The target was a peptidase A2 domain-containing protein from the TACK group.

Target sequence: MKYNFKYSPPAPSLKVKFTKPFSNRSLDLQAKLDTGADMTVIPQHVIGKLKLIPVSRISVSSFDGREVWRYTYFVNLSFRNFEYKMVEVINAKRRDALLGRDVLNRMKIVLNGKKLSFSLLNP

Starting minibinder sequence: SMSDKKIARFLGKEIAKVMGKVPDKELEKEAKKAFNKYAKKLEKENGVKIEFEPTNNPNKFVVGVGDYMAVISKKDGKASFQVFRFLQD

Predicted starting complex, target first:
Amino acid sequence: MKYNFKYSPPAPSLKVKFTKPFSNRSLDLQAKLDTGADMTVIPQHVIGKLKLIPVSRISVSSFDGREVWRYTYFVNLSFRNFEYKMVEVINAKRRDALLGRDVLNRMKIVLNGKKLSFSLLNP
Amino acid sequence: SMSDKKIARFLGKEIAKVMGKVPDKELEKEAKKAFNKYAKKLEKENGVKIEFEPTNNPNKFVVGVGDYMAVISKKDGKASFQVFRFLQD
């Protein structure tokens, strides 16, 4: 797969279907692979569009060491031949999603920065 | 017959009881076993679909009943549950 050039510098990303659990309500969204993220992050507008309900909250550390409470939500994720149900995610003010290590650690990833290409293997 | 909310609360409570009694490595097996003990009978008696789903957290499980879901979790050796109304389209 090629890196997405809408980002600067280009980044590994792909279209992911996000689905409200126990429902057919879904949307497709670009998701950037982010090995630096502990948890998968969805844009704020996804909560409204899918009518997600908060199911928990966690304290996250900000850049300056302050702790901020964030609600968590359940979503189902699917892309290519991968499917992950009941993924607990947080929201942020952004356009695209981030796939964090909560999802990425369940697959093999090969990043080729010199060719700007990547592979997702072993679903 | 029981309401969907009462079913979710009942199953959440029964699953939490079992989760509180077993080691963490046994949680999914025993949570699903506790769910299966009641689920088919409750579906038949109440005409409702009841679903069990593990989450990406191995200590957290979900039961879906109509517009409701029970979220059951274990933290620091203690199991608990909450029931949420799952708003429909």
């Amino acid at each position: 797969m090629k890196y997405n050039f809408k980002y600067s510098p280009p980044a590994p990303s792909l279209k992911v279907k996000f689905t409200k659990p126990f429902s057919n309500r879904s949307l497709d969204l670009q998701a950037k692979l982010d090995t630096g993220a502990d948890m998968t992050v969805i844009p704020q507008h996804v909560i409204g569009k899918l009518k997600l309900i908060p199911v928990s909250r966690i304290s996250v550390s900000s850049f300056d060491g302050r702790e901020v409470w964030r609600y968590t939500y359940f979503v189902n994720l699917s892309f290519r031949n991968f499917e992950y149900k009941m993924v607990e995610v947080i929201n942020a003010k952004r356009r695209d999603a981030l796939l964090g290590r909560d999802v990425l650690n369940r697959m093999k990833i090969v990043l080729n920065g010199k060719k700007l290409s990547f592979s997702l293997l072993n679903p | 017959s029981m309401s969907d909310k009462k079913i979710a609360r009942f199953l959440g409570k029964e699953i939490a009881k079992v989760m509180g009694k077993v080691p963490d490595k046994e949680l999914e097996k025993e949570a699903k076993k506790a769910f299966n003990k009641y689920a088919k009978k409750l579906e038949k008696e109440n005409g409702v679909k009841i679903e069990f789903e593990p989450t990406n957290n191995p200590n957290k499980f979900v039961v879906g009943v109509g517009d409701y879901m029970a979220v059951i979790s274990k933290k620091d050796g203690k199991a608990s549950f909450q029931v949420f109304r799952f708003l429909q389209d």

All structures and effects on binding described here came from computed models of the complex, and none was measured.

## Step 1: N56S

Asn56, in a binder loop, made a backbone-to-backbone hydrogen bond with target Met86, lay against Val87 and hydrogen-bonded to the backbone of Glu88. With serine in its place, predicted affinity was higher, and the variant became the template, the design on which further substitutions were made. Ser56 kept all these interactions, while binder Lys60 settled against target Glu88 and binder Phe86 left target Lys20. A smaller side chain may have eased the fit of the two backbones.

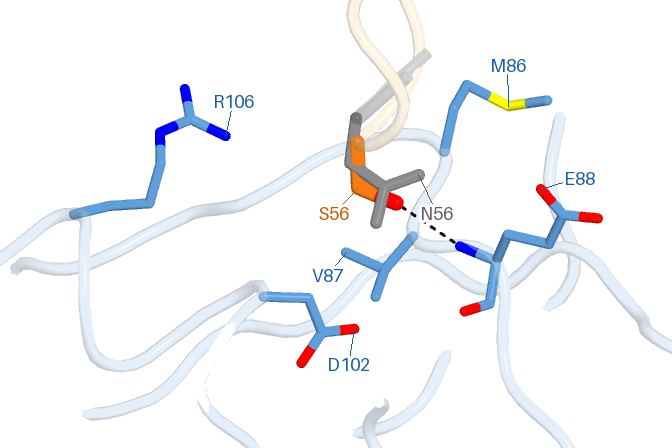
N56S, with the old side chain in gray, the new one in orange, and target Met86, Val87, Glu88, Asp102 and Arg106 in blue. Each close-up shows one of several predicted models, with close polar atoms joined by dashes; the text counts only contacts that most of the models share.

## Step 2: K6E

This substitution reversed the charge of Lys6, which sat in the binder's first helix without lasting contact with the target. Predicted affinity was essentially unchanged, and the template kept lysine. Glu6 also lay outside the interface, which probably explains the indifference.

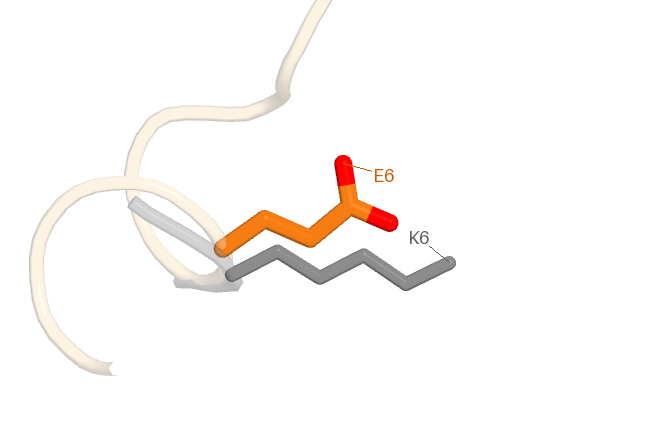
K6E, with no target residue near enough to be drawn.

## Step 3: S56W

Tryptophan replaced binder Ser56, which bonded to the backbone of target Met86 and Glu88 and touched Val87. The substitution was predicted to destabilize the complex and was set aside. Trp56 reached target Tyr84, Val87, Asp102, Val103 and Arg106 and bonded to the backbone of Lys85, but both original hydrogen bonds disappeared. The broader contact apparently could not compensate for the lost backbone pairing.

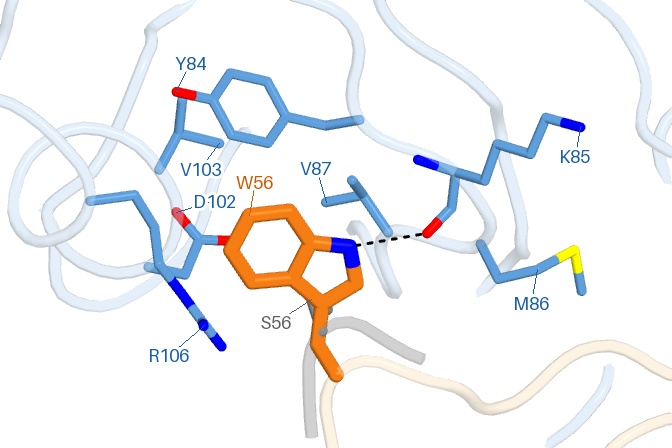
S56W among target Tyr84, Lys85, Met86, Val87, Asp102, Val103 and Arg106.

## Step 4: E53P

Glu53, on the binder's first strand, rested against target Phe22 and Met86. Proline there gave a lower predicted affinity, so glutamate stayed. Pro53 touched the same residues, but nearby binder Thr55 lost contact with target Phe74. Proline restricts the backbone and lacks an amide hydrogen, and it may have distorted the strand leading into that loop.

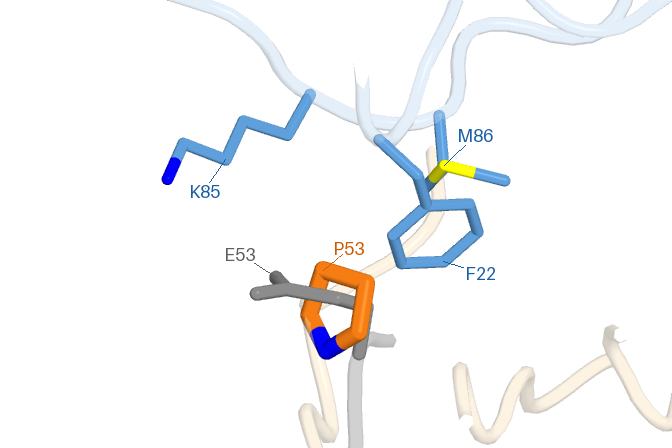
E53P beside target Phe22, Lys85 and Met86.

## Step 5: T55K

Binder Thr55, a loop residue lying against target Phe74 and Met86, was changed to lysine. Predicted affinity was much lower, and the template was unaltered. The variant could not be placed reliably on the target, leaving its contacts unknown. A long, charged side chain was plausibly a poor match for the nonpolar surface that had accommodated threonine.

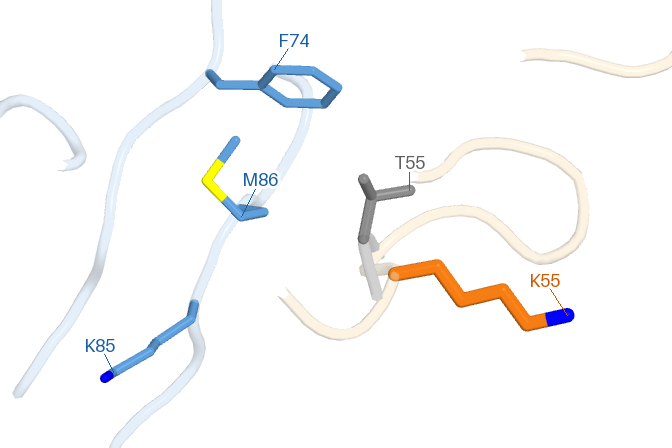
T55K with target Phe74, Lys85 and Met86.

## Step 6: N57D

Aspartate replaced Asn57, a binder loop residue that only grazed target Glu88. This was predicted to destabilize the complex and was not retained. Asp57 brought a negative charge close to that of Glu88, and binder Lys60 no longer packed against the glutamate. Because asparagine and aspartate are nearly alike in shape, repulsion was the likely cause.

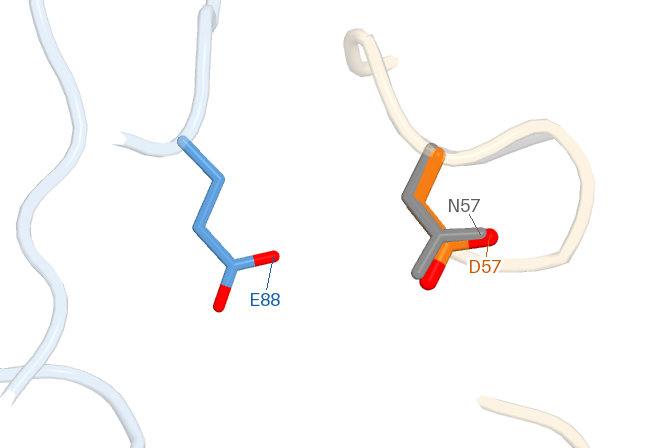
N57D next to target Glu88.

## Step 7: R85Y

Arg85, on the binder's fourth strand, had only marginal contact with target Ile53. Predicted affinity was higher with tyrosine, which joined the template. Tyr85 was just as peripheral, and binder Met69 lost a contact with target Phe74, so the contacts did not explain the gain. Tyrosine's preference for strands may have contributed.

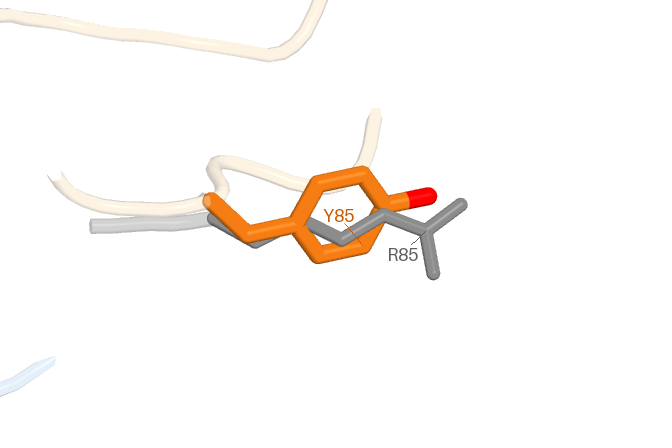
R85Y, with no target residue within drawing distance.

## Step 8: G64Y

Tyrosine was introduced at Gly64, where the binder's second strand just brushed target Phe22. The substitution was predicted to destabilize the complex severely, and glycine remained. Modelling gave no dependable arrangement of the two proteins. Glycine has no side chain, and a large ring in its place may have taken the room needed by Phe22.

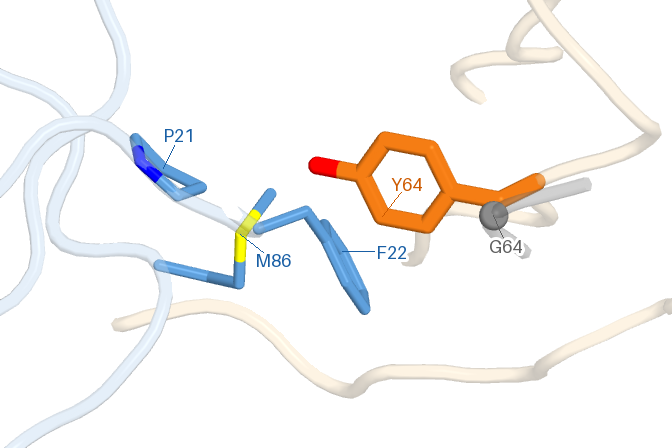
G64Y with target Pro21, Phe22 and Met86.

## Step 9: F84R

Phe84, on the binder's fourth strand, covered target Ile53 and Val55. Exchanging it for arginine led to a far lower predicted affinity, and the variant was dropped. Arg84 merely skimmed target Pro54 and Val55, although binder Glu53 picked up contact with target Phe22. The charged group was presumably a poor substitute for an aromatic ring against aliphatic side chains.

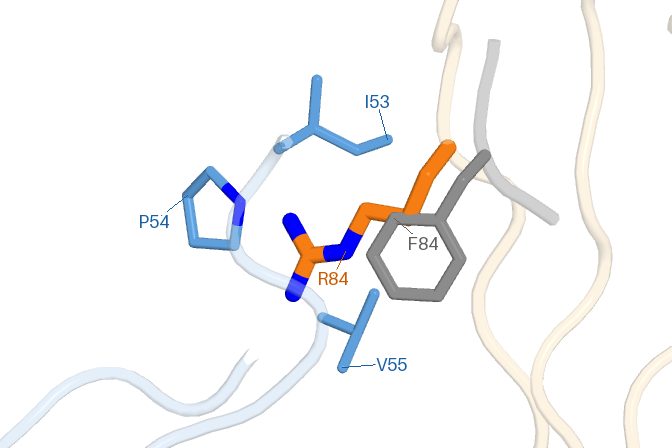
F84R opposite target Ile53, Pro54 and Val55.

## Step 10: F86E

Glutamate replaced Phe86, a binder loop residue in contact with target Lys20, Pro21, Phe22 and Ile53. Predicted affinity was lower, and the template stood. Glu86 retained only the contact with Ile53, while binder Glu53 again met target Phe22. The penalty may have come from holding a carboxylate, which is costly to strip of water, against the nonpolar isoleucine.

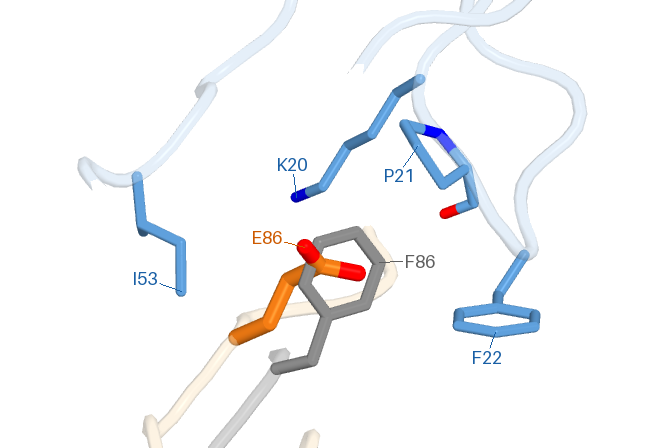
F86E with target Lys20, Pro21, Phe22 and Ile53.

## Step 11: F84V

Binder Phe84, the partner of target Ile53 and Val55, was next shortened to valine. The change was predicted to destabilize the complex and was discarded. Val84 made no persistent contact with the target. Nearby, binder Met69 shifted from target Phe22 to Phe74, binder Val71 left Phe74, and binder Phe86 reached target Val55. Nonpolar character alone seemed insufficient at position 84, where the reach of the ring probably mattered too.

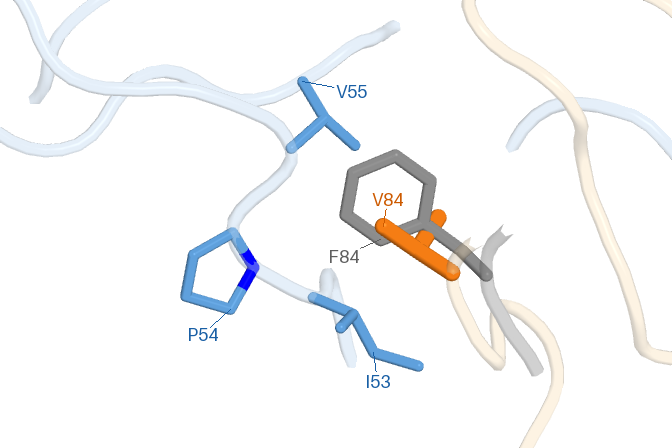
F84V opposite target Ile53, Pro54 and Val55.

## Step 12: K60L

Lys60, on the binder's second strand, formed a salt bridge with target Glu88. With leucine, predicted affinity was much lower, so lysine was kept. Leu60 leaned on target Phe74, binder Asn57 hydrogen-bonded to Glu88, and binder Phe86 lost target Ile53. Neither the nonpolar contact nor the neutral hydrogen bond appeared able to replace the charge pair.

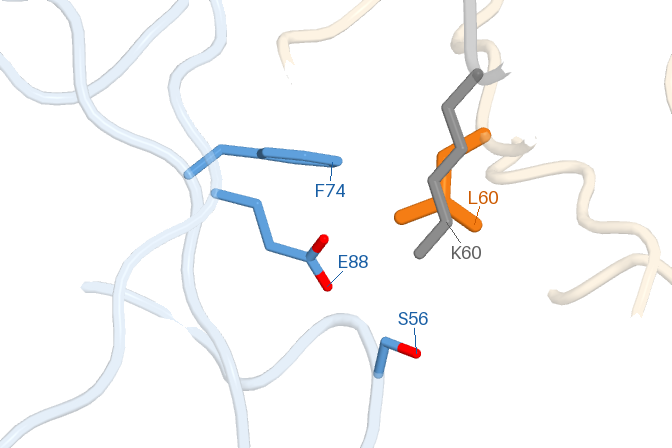
K60L with target Ser56, Phe74 and Glu88.

## Step 13: S56N

Binder Ser56, lying along target Met86, Val87 and Glu88, was returned to asparagine, now in the presence of binder Tyr85. Predicted affinity was lower, and serine stayed. Asn56 preserved the existing interactions and added a hydrogen bond to target Asp102, while binder Gln88 bonded to the backbone of target Phe22. These contacts did not account for the loss, but the result agreed with steps 1 and 3 in suggesting a preference for a small residue.

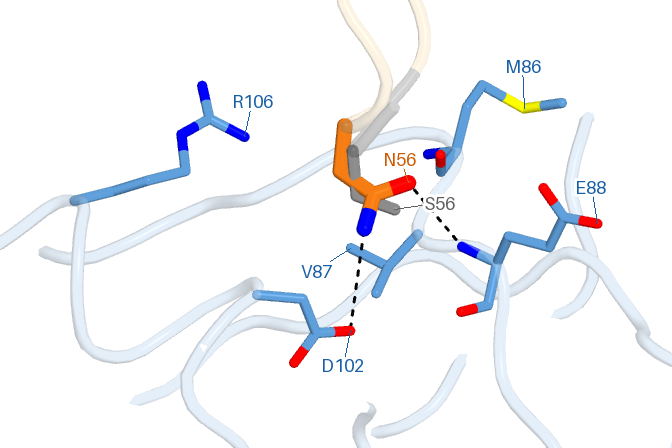
S56N with target Met86, Val87, Glu88, Asp102 and Arg106.

## Step 14: V71A

Val71, on the binder's third strand, touched target Phe74. Trimming it to alanine was predicted to destabilize the complex, and the template kept valine. Ala71 had no lasting target contact, although binder Met69 now met Phe74. A methyl group was probably too short to cover this part of the aromatic ring.

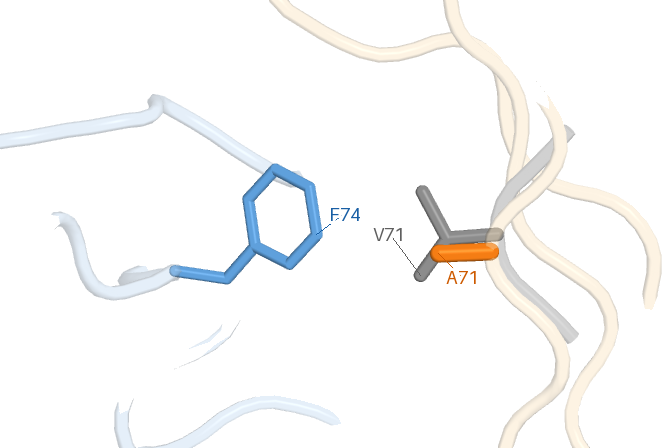
V71A beside target Phe74.

## Step 15: L87P

Proline replaced Leu87, in the binder's C-terminal loop, whose backbone hydrogen-bonded to target Lys20. The substitution was predicted to stabilize the complex and was carried forward. Pro87 kept that bond, and the backbone of binder Gln88 gained one to target Ser23. Binder Glu53 and Met69 also made contact with target Phe22 and Phe74, respectively. Proline may have stiffened the tail in a shape suited to the target loop.

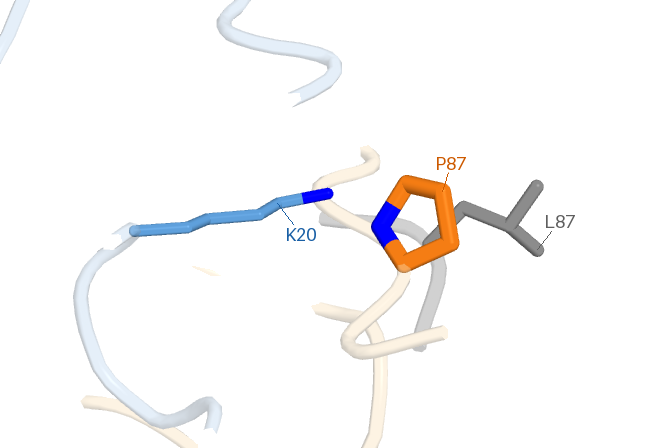
L87P next to target Lys20.

## Step 16: F86S

Binder Phe86, still spread across target Lys20, Pro21, Phe22 and Ile53, was changed to serine. Predicted affinity was much higher, and this variant became the template. Ser86 touched only Ile53, and binder Met69 moved from target Phe74 to Ile53. Glutamate had shed the same contacts with the opposite result, so their loss alone explained neither outcome. A small, neutral residue may have let its neighbors settle without the cost of a charge, although only serine was tested alongside Pro87.

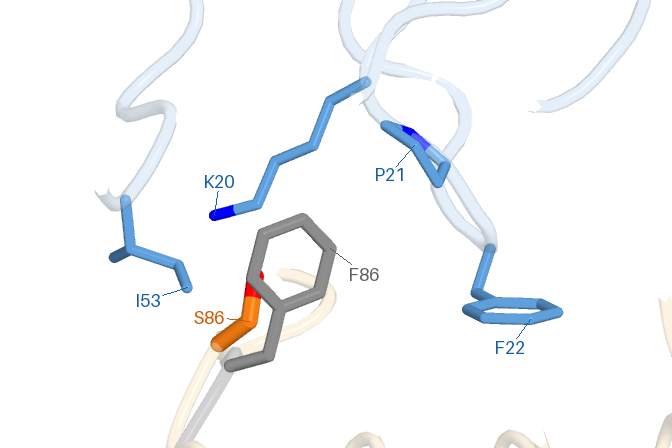
F86S with target Lys20, Pro21, Phe22 and Ile53.

## Step 17: Y85F

This substitution removed the hydroxyl of binder Tyr85, which scarcely reached target Ile53. Predicted affinity was about the same, and tyrosine was retained. Phe85 remained at the fringe of the interface, suggesting that the hydroxyl contributed little.

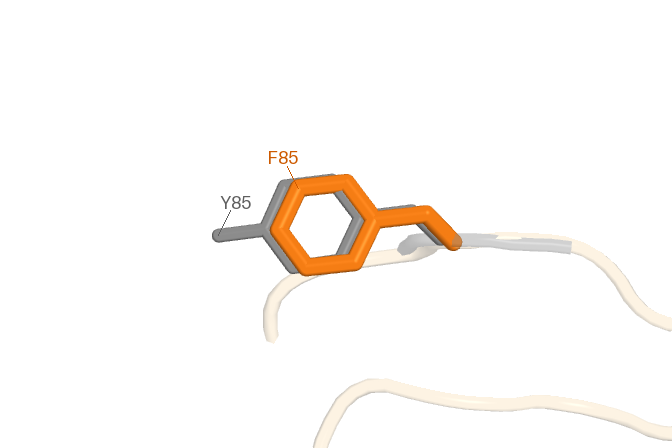
Y85F, with no target residue close enough to appear.

## Step 18: Q88A

Alanine replaced Gln88, a binder loop residue bonded through its backbone to target Ser23. The complex was predicted to be about as stable as before, and the template kept glutamine. Ala88 preserved the hydrogen bond and also rested against Ser23. Because the bond came from the main chain, it probably depended little on the side chain.

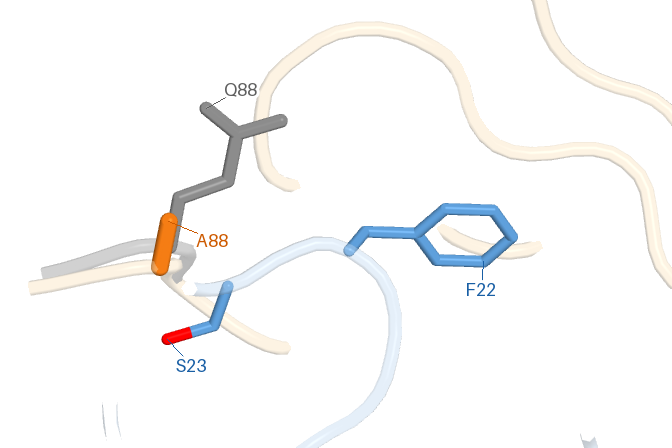
Q88A beside target Phe22 and Ser23.

## The resulting design

The best design in the series was the template from step 16, carrying N56S+R85Y+F86S+L87P. Its predicted affinity was much higher than that of the starting design, and its interface was modelled with confidence.

Final minibinder sequence: SMSDKKIARFLGKEIAKVMGKVPDKELEKEAKKAFNKYAKKLEKENGVKIEFEPTSNPNKFVVGVGDYMAVISKKDGKASFQVFYSPQD

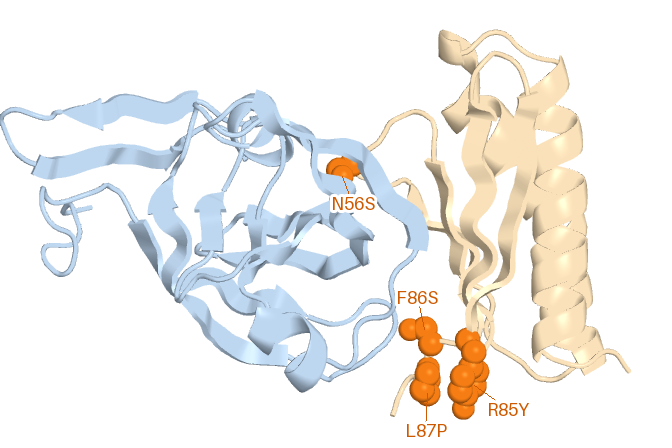
The whole final complex, with the target in pale blue, the binder in pale orange and the side chains that differ from the start as orange spheres.

## What the predictions favored

The predictions favored closely fitted, largely nonpolar cover for target Phe22, Ile53, Val55, Phe74 and Met86. On the binder, this meant a large aromatic ring at position 84, valine rather than alanine at 71, compact threonine at 55 and the space left by Gly64. Binder Val62, Met69 and Glu51 also lay on this surface but were never varied.

Polar interactions complemented the packing. The models favored a positive charge at binder position 60, opposite target Glu88, and a small serine at 56, pairing with the backbone of target Met86 and Glu88. Binder Glu53 lay against target Phe22 and Met86 and, in the final model, formed a salt bridge with Lys85. In the binder's tail, small, neutral Ser86 and rigid Pro87 were preferred, with the main chain at 87 and 88 bonding to target Lys20 and Ser23. Either tyrosine or phenylalanine served at binder position 85.

The predictions disfavored charge at binder positions 55, 84 and 86, an acid at 57, loss of the lysine at 60, bulk at 56 or 64, and proline in the strand at 53. Additional contacts were no guarantee of higher predicted affinity, which appeared to depend more on the size and charge suited to each site.